Scientist: A tryptophan on a helix, with basic side chains nearby, marks this site on ribosomal protein S8 from Chloropicon.

The target is: MNTFSNFYSRVQNAQRLGDPLVSMPWTHKTWRLAIALKRLKYIEDFEISSKSEKSKGNFKKDFPKILLHLIPGGFSYLKQVSKPSRRVYRKAKDIKIHERPYGSFIVSTNLGLLSCQEAKTMNLGGEVLCEVY

The starting nanobody is: EVQLVESGGGLVQPGGSLTLSCAASGFSLSNYPIAWYRQAPGKKRELVAGIHYGGSTFYMDSVKGRFTISRDNAKNSVYLQMNSLRAEDTAVYYCATDLDDSLSSFDEDDYLWGQGTLVTVSS

Colleague: The structures and binding outcomes here are all computed predictions, not measurements. Each variant is compared with the parent sequence, the best design so far.

Scientist: What is the expected outcome of swapping the binder's Asp98 to Tyr, in CDR3?

Colleague: Probably diminished binding. Asp98 rests against target His28 and forms a salt bridge with Lys29, which neutral tyrosine cannot do. The variant has no reliable pose, so that explanation is an inference.

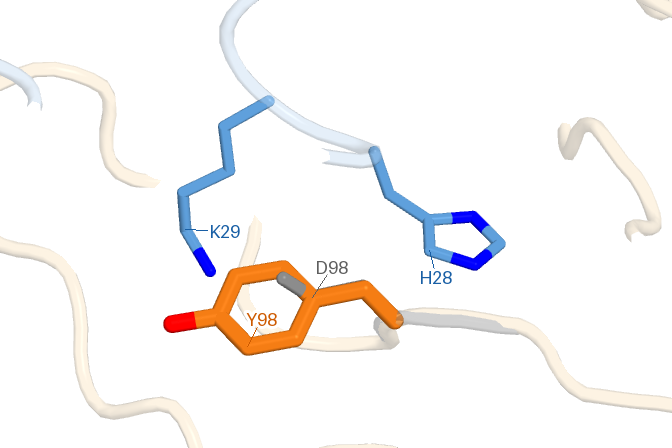
Asp98 to Tyr is overlaid on the parent's pose, with the old side chain gray, the new orange, and target His28 and Lys29 blue. Here and below, any dashes link polar atoms that lie close in one sampled model; the text counts only contacts that most of the models share.

Scientist: Is Ser102 to Asn with Ser104 to Tyr an upgrade or a downgrade?

Colleague: Neither; a predicted sideways move, so the parent sequence stays. Both CDR3 serines hydrogen-bond to target Arg87. Asn102 merely touches it, while Tyr104 bonds to the target backbone at Ser82 and Lys83, perhaps offsetting the losses.

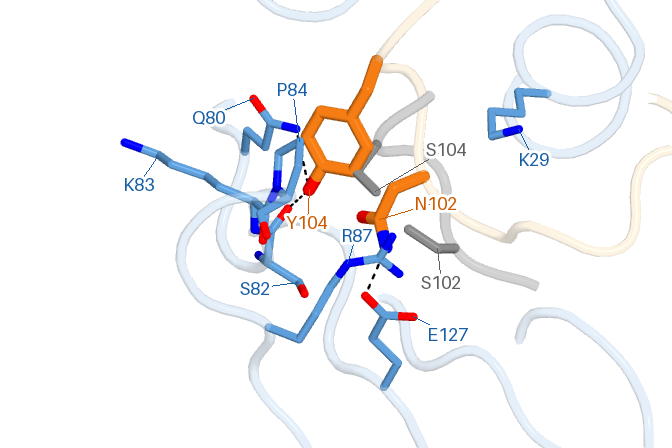
Ser102 to Asn and Ser104 to Tyr appear with target Ser82, Lys83 and Arg87.

Scientist: What would you expect Asn31 to Arg with Ser105 to Asp to do to binding?

Colleague: Probably strengthen it, and both swaps carry forward. In CDR1, Arg31 keeps asparagine's bond to the backbone of target Asn110. Ser105 hardly reaches the target, whereas Asp105 meets its Lys29 and Pro84 and pairs with Arg87. That charge pairing may help, but neither swap is tested alone.

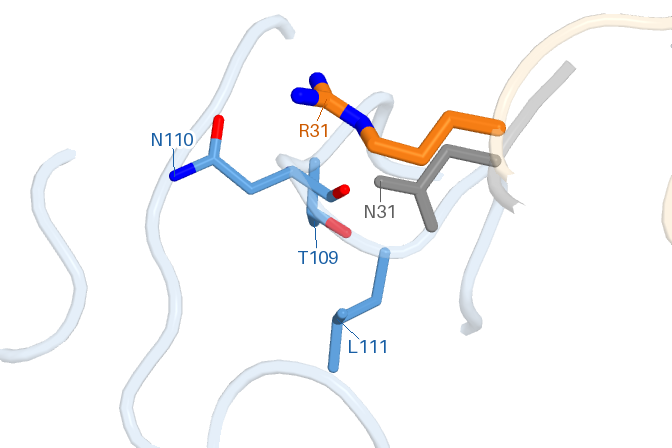
Asn31 to Arg is shown beside target Thr109, Asn110 and Leu111.

Scientist: So if I introduce His52 to Arg and Phe106 to Gly, does binding go down?

Colleague: Yes, predicted binding drops sharply, with no dependable pose. His52 in CDR2 lies against target Trp31 and Ile35, and Phe106 in CDR3 against target Lys29 and Leu33. Arginine brings charge to a nonpolar patch and glycine removes a ring; either could be responsible.

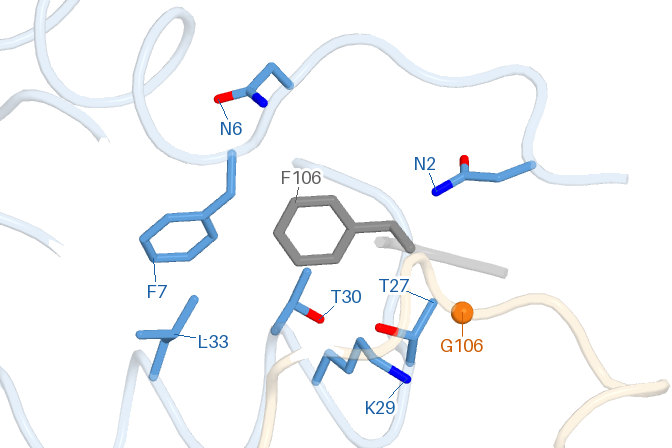
Phe106 to Gly is overlaid on the parent's pose near target Asn2, Lys29 and Leu33.

Scientist: What outcome is expected for Pro33 to Tyr?

Colleague: Probably greatly diminished binding. This compact CDR1 proline nestles against target Trp31 and Arg32. Tyrosine may be too large there, though the variant's placement is uncertain.

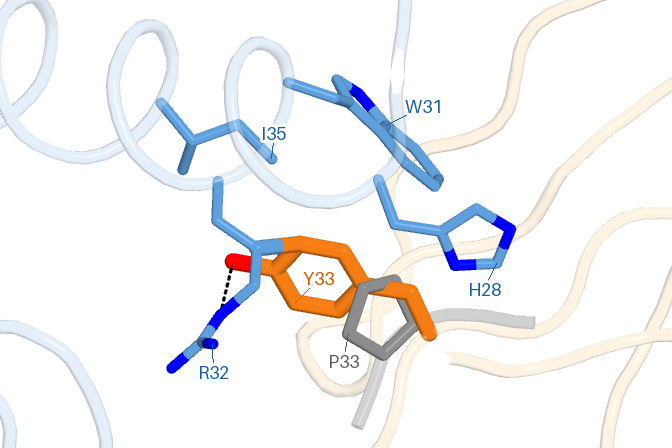
Pro33 to Tyr appears with target His28, Trp31 and Arg32.

Scientist: Is Ser104 to Tyr alone an upgrade or a downgrade?

Colleague: A predicted downgrade. Tyrosine keeps serine's hydrogen bond to target Arg87 and leans on it and Pro84, but binder Asp105 loses its salt bridge to that arginine. The earlier parent has no such bridge to lose, which may explain the differing outcomes.

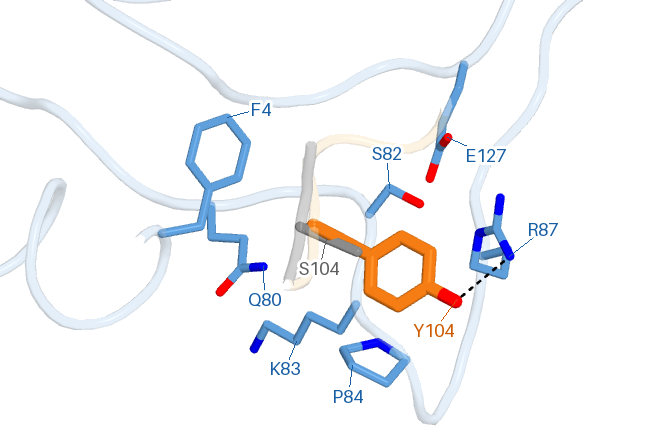
Ser104 to Tyr is shown with target Lys83, Pro84 and Arg87.

Scientist: What should Ser104 to Asp do to binding, if anything?

Colleague: The prediction is that it weakens. An acid might seem suited to target Arg87, yet Asp104 loses serine's bond to it and sits against Gln80 and Pro84. Binder Arg31, Asp101 and Ser102 also lose hydrogen bonds, apparently outweighing gains elsewhere.

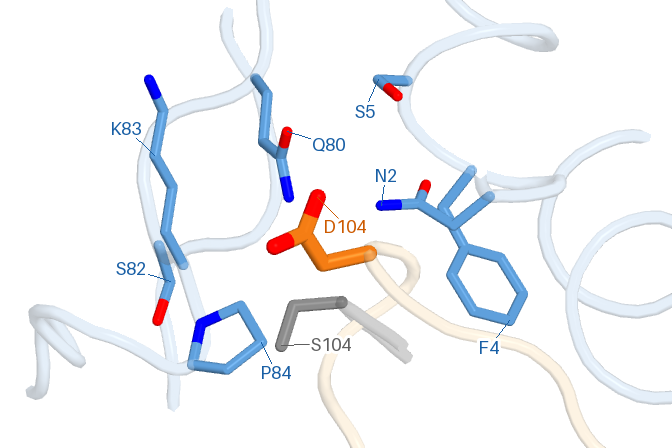
Ser104 to Asp appears with target Gln80, Lys83 and Pro84.

Scientist: If I introduce Asp98 to Glu and Leu103 to Ile, does binding fall?

Colleague: Yes, modelled binding falls steeply. Glu98 keeps the salt bridge to target Lys29 but leaves His28. Leu103 fits among target Lys29, Arg32, Leu113 and Leu129, whereas Ile103 ends up by Lys83 and Pro84. Together, these conservative swaps seem to reposition CDR3.

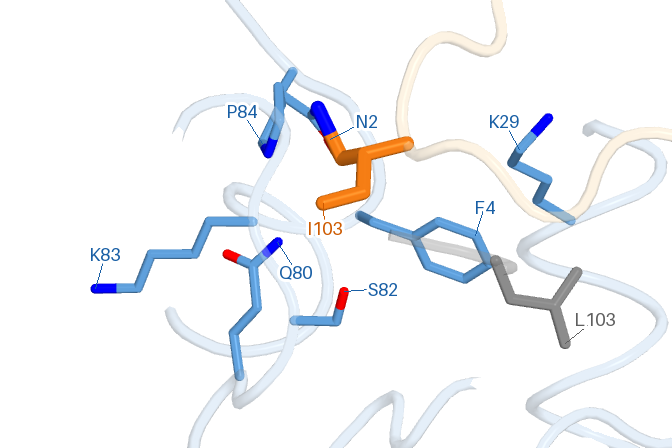
Leu103 to Ile is shown near target Lys83 and Pro84, with the parent overlaid on the new pose.

Scientist: What is the expected outcome of Leu103 to Val?

Colleague: Probably diminished binding. Valine gives up leucine's partners for target Phe4 alone, and binder Asp105 loses its salt bridge. Like isoleucine, valine branches next to the backbone, so leucine's shape may matter as much as its greasiness.

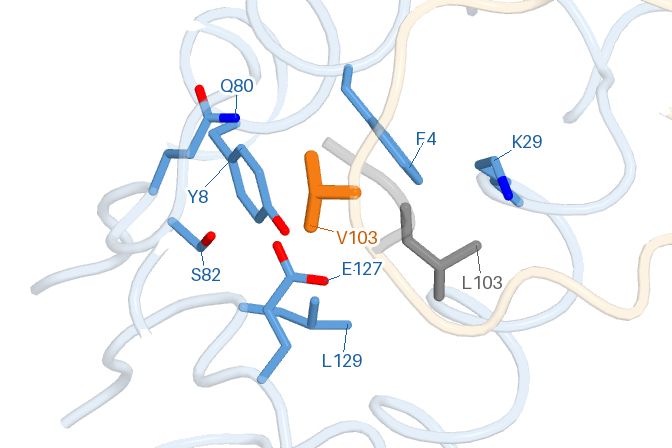
Leu103 to Val appears with target Phe4, Lys29 and Leu129.

Scientist: Is Asp101 to Gly with Ser104 to Asp an upgrade or a downgrade?

Colleague: A large predicted downgrade, without a trustworthy pose. Asp101 pairs with target Arg32, and Ser104 bonds to target Arg87. The Ser104 swap alone costs less, suggesting that glycine adds harm through lost charge or a looser loop.

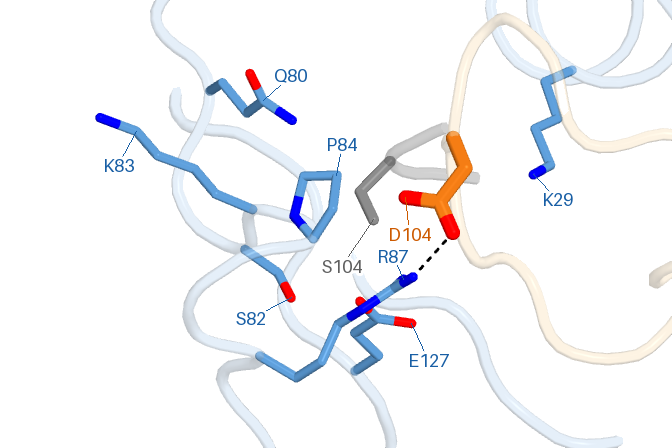
Ser104 to Asp is drawn with target Lys83, Pro84 and Arg87.

Scientist: What would you expect Phe58 to Trp to do to binding?

Colleague: Probably weaken it severely. Phe58 in CDR2 fits against target Trp26, Trp31 and Ile48. The larger ring may overfill this hydrophobic patch, although no firm pose emerges to show it.

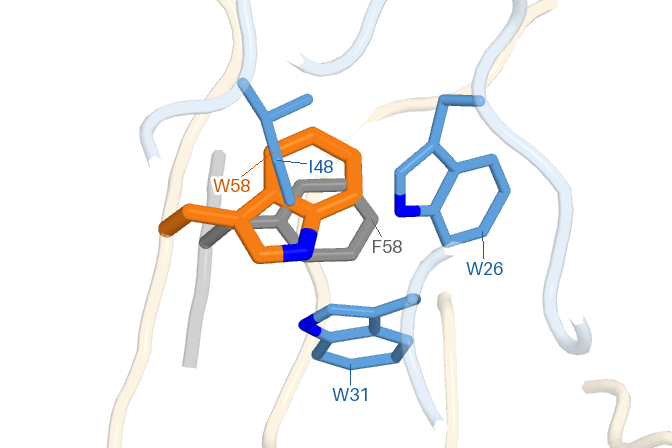
Phe58 to Trp is shown with target Trp26, Trp31 and Ile48.

Scientist: So if I introduce Pro33 to Asp, does binding go down?

Colleague: No, predicted binding rises greatly, and this becomes the parent sequence. Asp33 keeps proline's contacts with target Trp31 and Arg32, adding a hydrogen bond to His28 and a salt bridge to Arg32. A small acid seems to suit this basic corner, even though binder Asp101 and Asp105 lose their bridges.

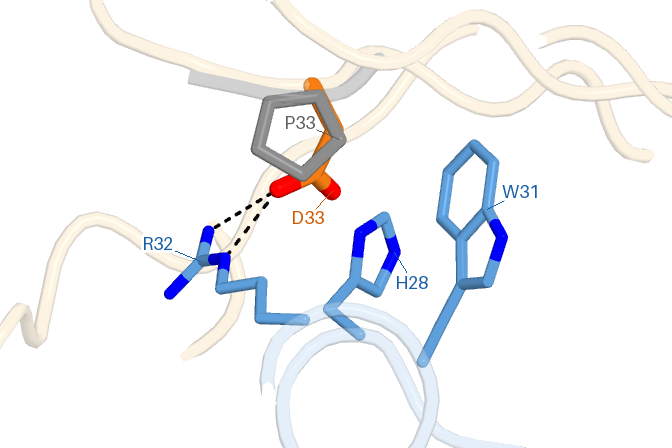
Pro33 to Asp appears beside target His28, Trp31 and Arg32.

Scientist: What outcome is expected for Arg31 to Leu with Asp33 to Tyr?

Colleague: Probably much weaker binding, and the pose is unresolved. Arg31 bonds to the backbone of target Thr109, which leucine's side chain cannot do, and tyrosine removes the charge facing target Arg32. Tyrosine's earlier failure here makes it a suspect, without clearing leucine.

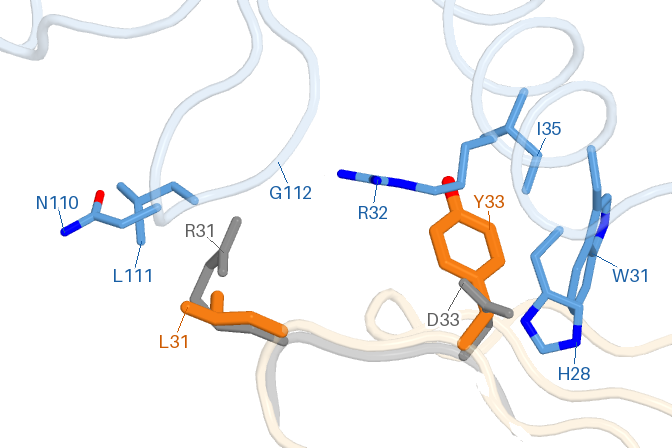
Arg31 to Leu and Asp33 to Tyr are shown with target His28, Arg32 and Asn110.

Scientist: Is Thr97 to Asn an upgrade or a downgrade?

Colleague: A predicted upgrade, and it joins the parent sequence. At the base of CDR3, both residues only graze target His28, so direct contacts don't explain it. The effect may be indirect: binder Arg31 gains contacts with target Ser108 and Leu111, while binder Asp100 trades its salt bridge with target Lys29 for a backbone hydrogen bond.

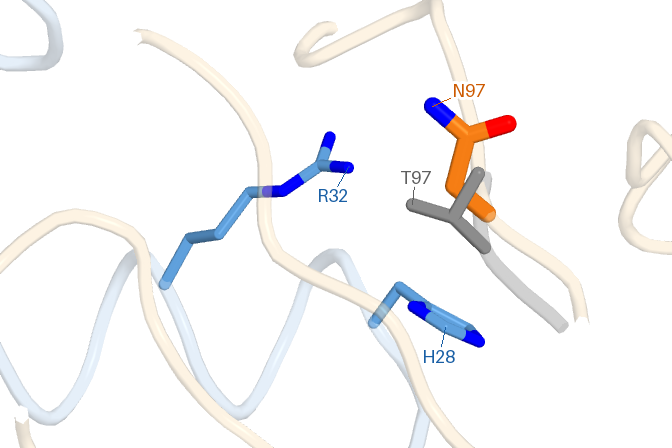
Thr97 to Asn appears with target His28 and Arg32.

Scientist: What do you expect Glu108 to Met to do to binding?

Colleague: Probably weaken it. Glu108 in CDR3 has no stable target partner, while methionine's backbone bonds to target Lys29. However, binder Asp98 stops nestling against that lysine, and Asp100 switches its bridge from target Arg87 to Lys29. These mixed changes give no clear cause, though losing an acid near a basic surface may matter.

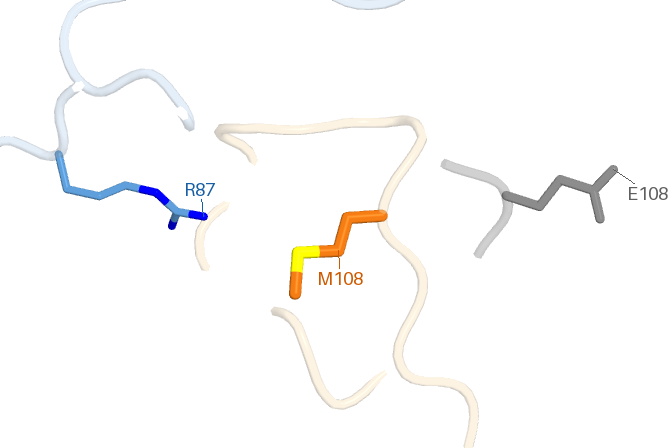
Glu108 to Met is shown with target Arg87, with the parent overlaid on the new pose.

Scientist: If I introduce Asp98 to Tyr in this parent sequence, does binding go down?

Colleague: Yes, predicted binding drops sharply, leaving no credible pose. Asp98 still engages target His28 and Lys29, and its backbone now bonds to Arg32. In both backgrounds, a bulky neutral ring appears a poor substitute for this short acid.

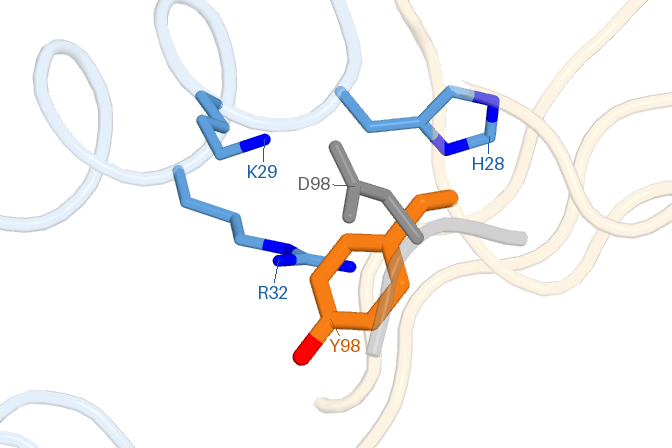
Asp98 to Tyr is overlaid on the parent's pose beside target His28, Lys29 and Arg32.

Scientist: Which design comes out best overall?

Colleague: The one carrying Asn31 to Arg, Pro33 to Asp, Thr97 to Asn and Ser105 to Asp. Its modelled interface is confident, and its predicted binding is far better than at the start.

Its sequence is: EVQLVESGGGLVQPGGSLTLSCAASGFSLSRYDIAWYRQAPGKKRELVAGIHYGGSTFYMDSVKGRFTISRDNAKNSVYLQMNSLRAEDTAVYYCANDLDDSLSDFDEDDYLWGQGTLVTVSS

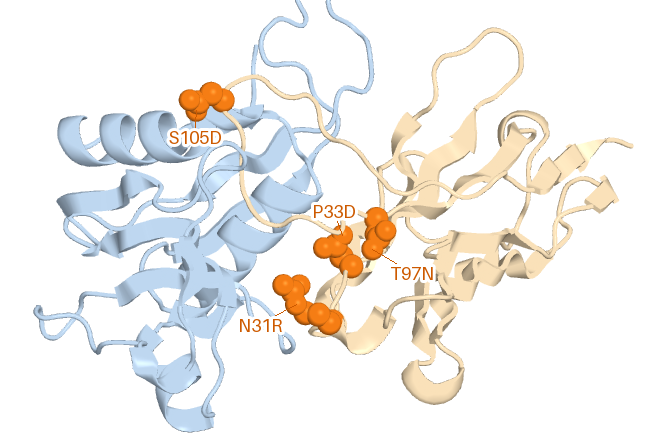
The final complex shows the target pale blue, the binder pale orange, and side chains changed from the start as orange spheres.

Scientist: What does this target want from a binder?

Colleague: The predictions favor short acids at binder positions 33, 98 and 101, facing target His28, Lys29 and Arg32. They also favor closely fitted nonpolar contacts, with binder Phe58 against the target's two tryptophans and leucine at position 103, plus a small serine at 104. Asn97 seems to help indirectly, while Arg31 and Asp105 are supported as a pair.

They disfavor tyrosine at binder positions 33 and 98, tryptophan at 58, valine at 103, methionine at 108, and replacing His52 and Phe106 together with arginine and glycine. Negative charge alone is not enough, as Asp104 shows: an added acid appears to pay off where it reaches a basic partner.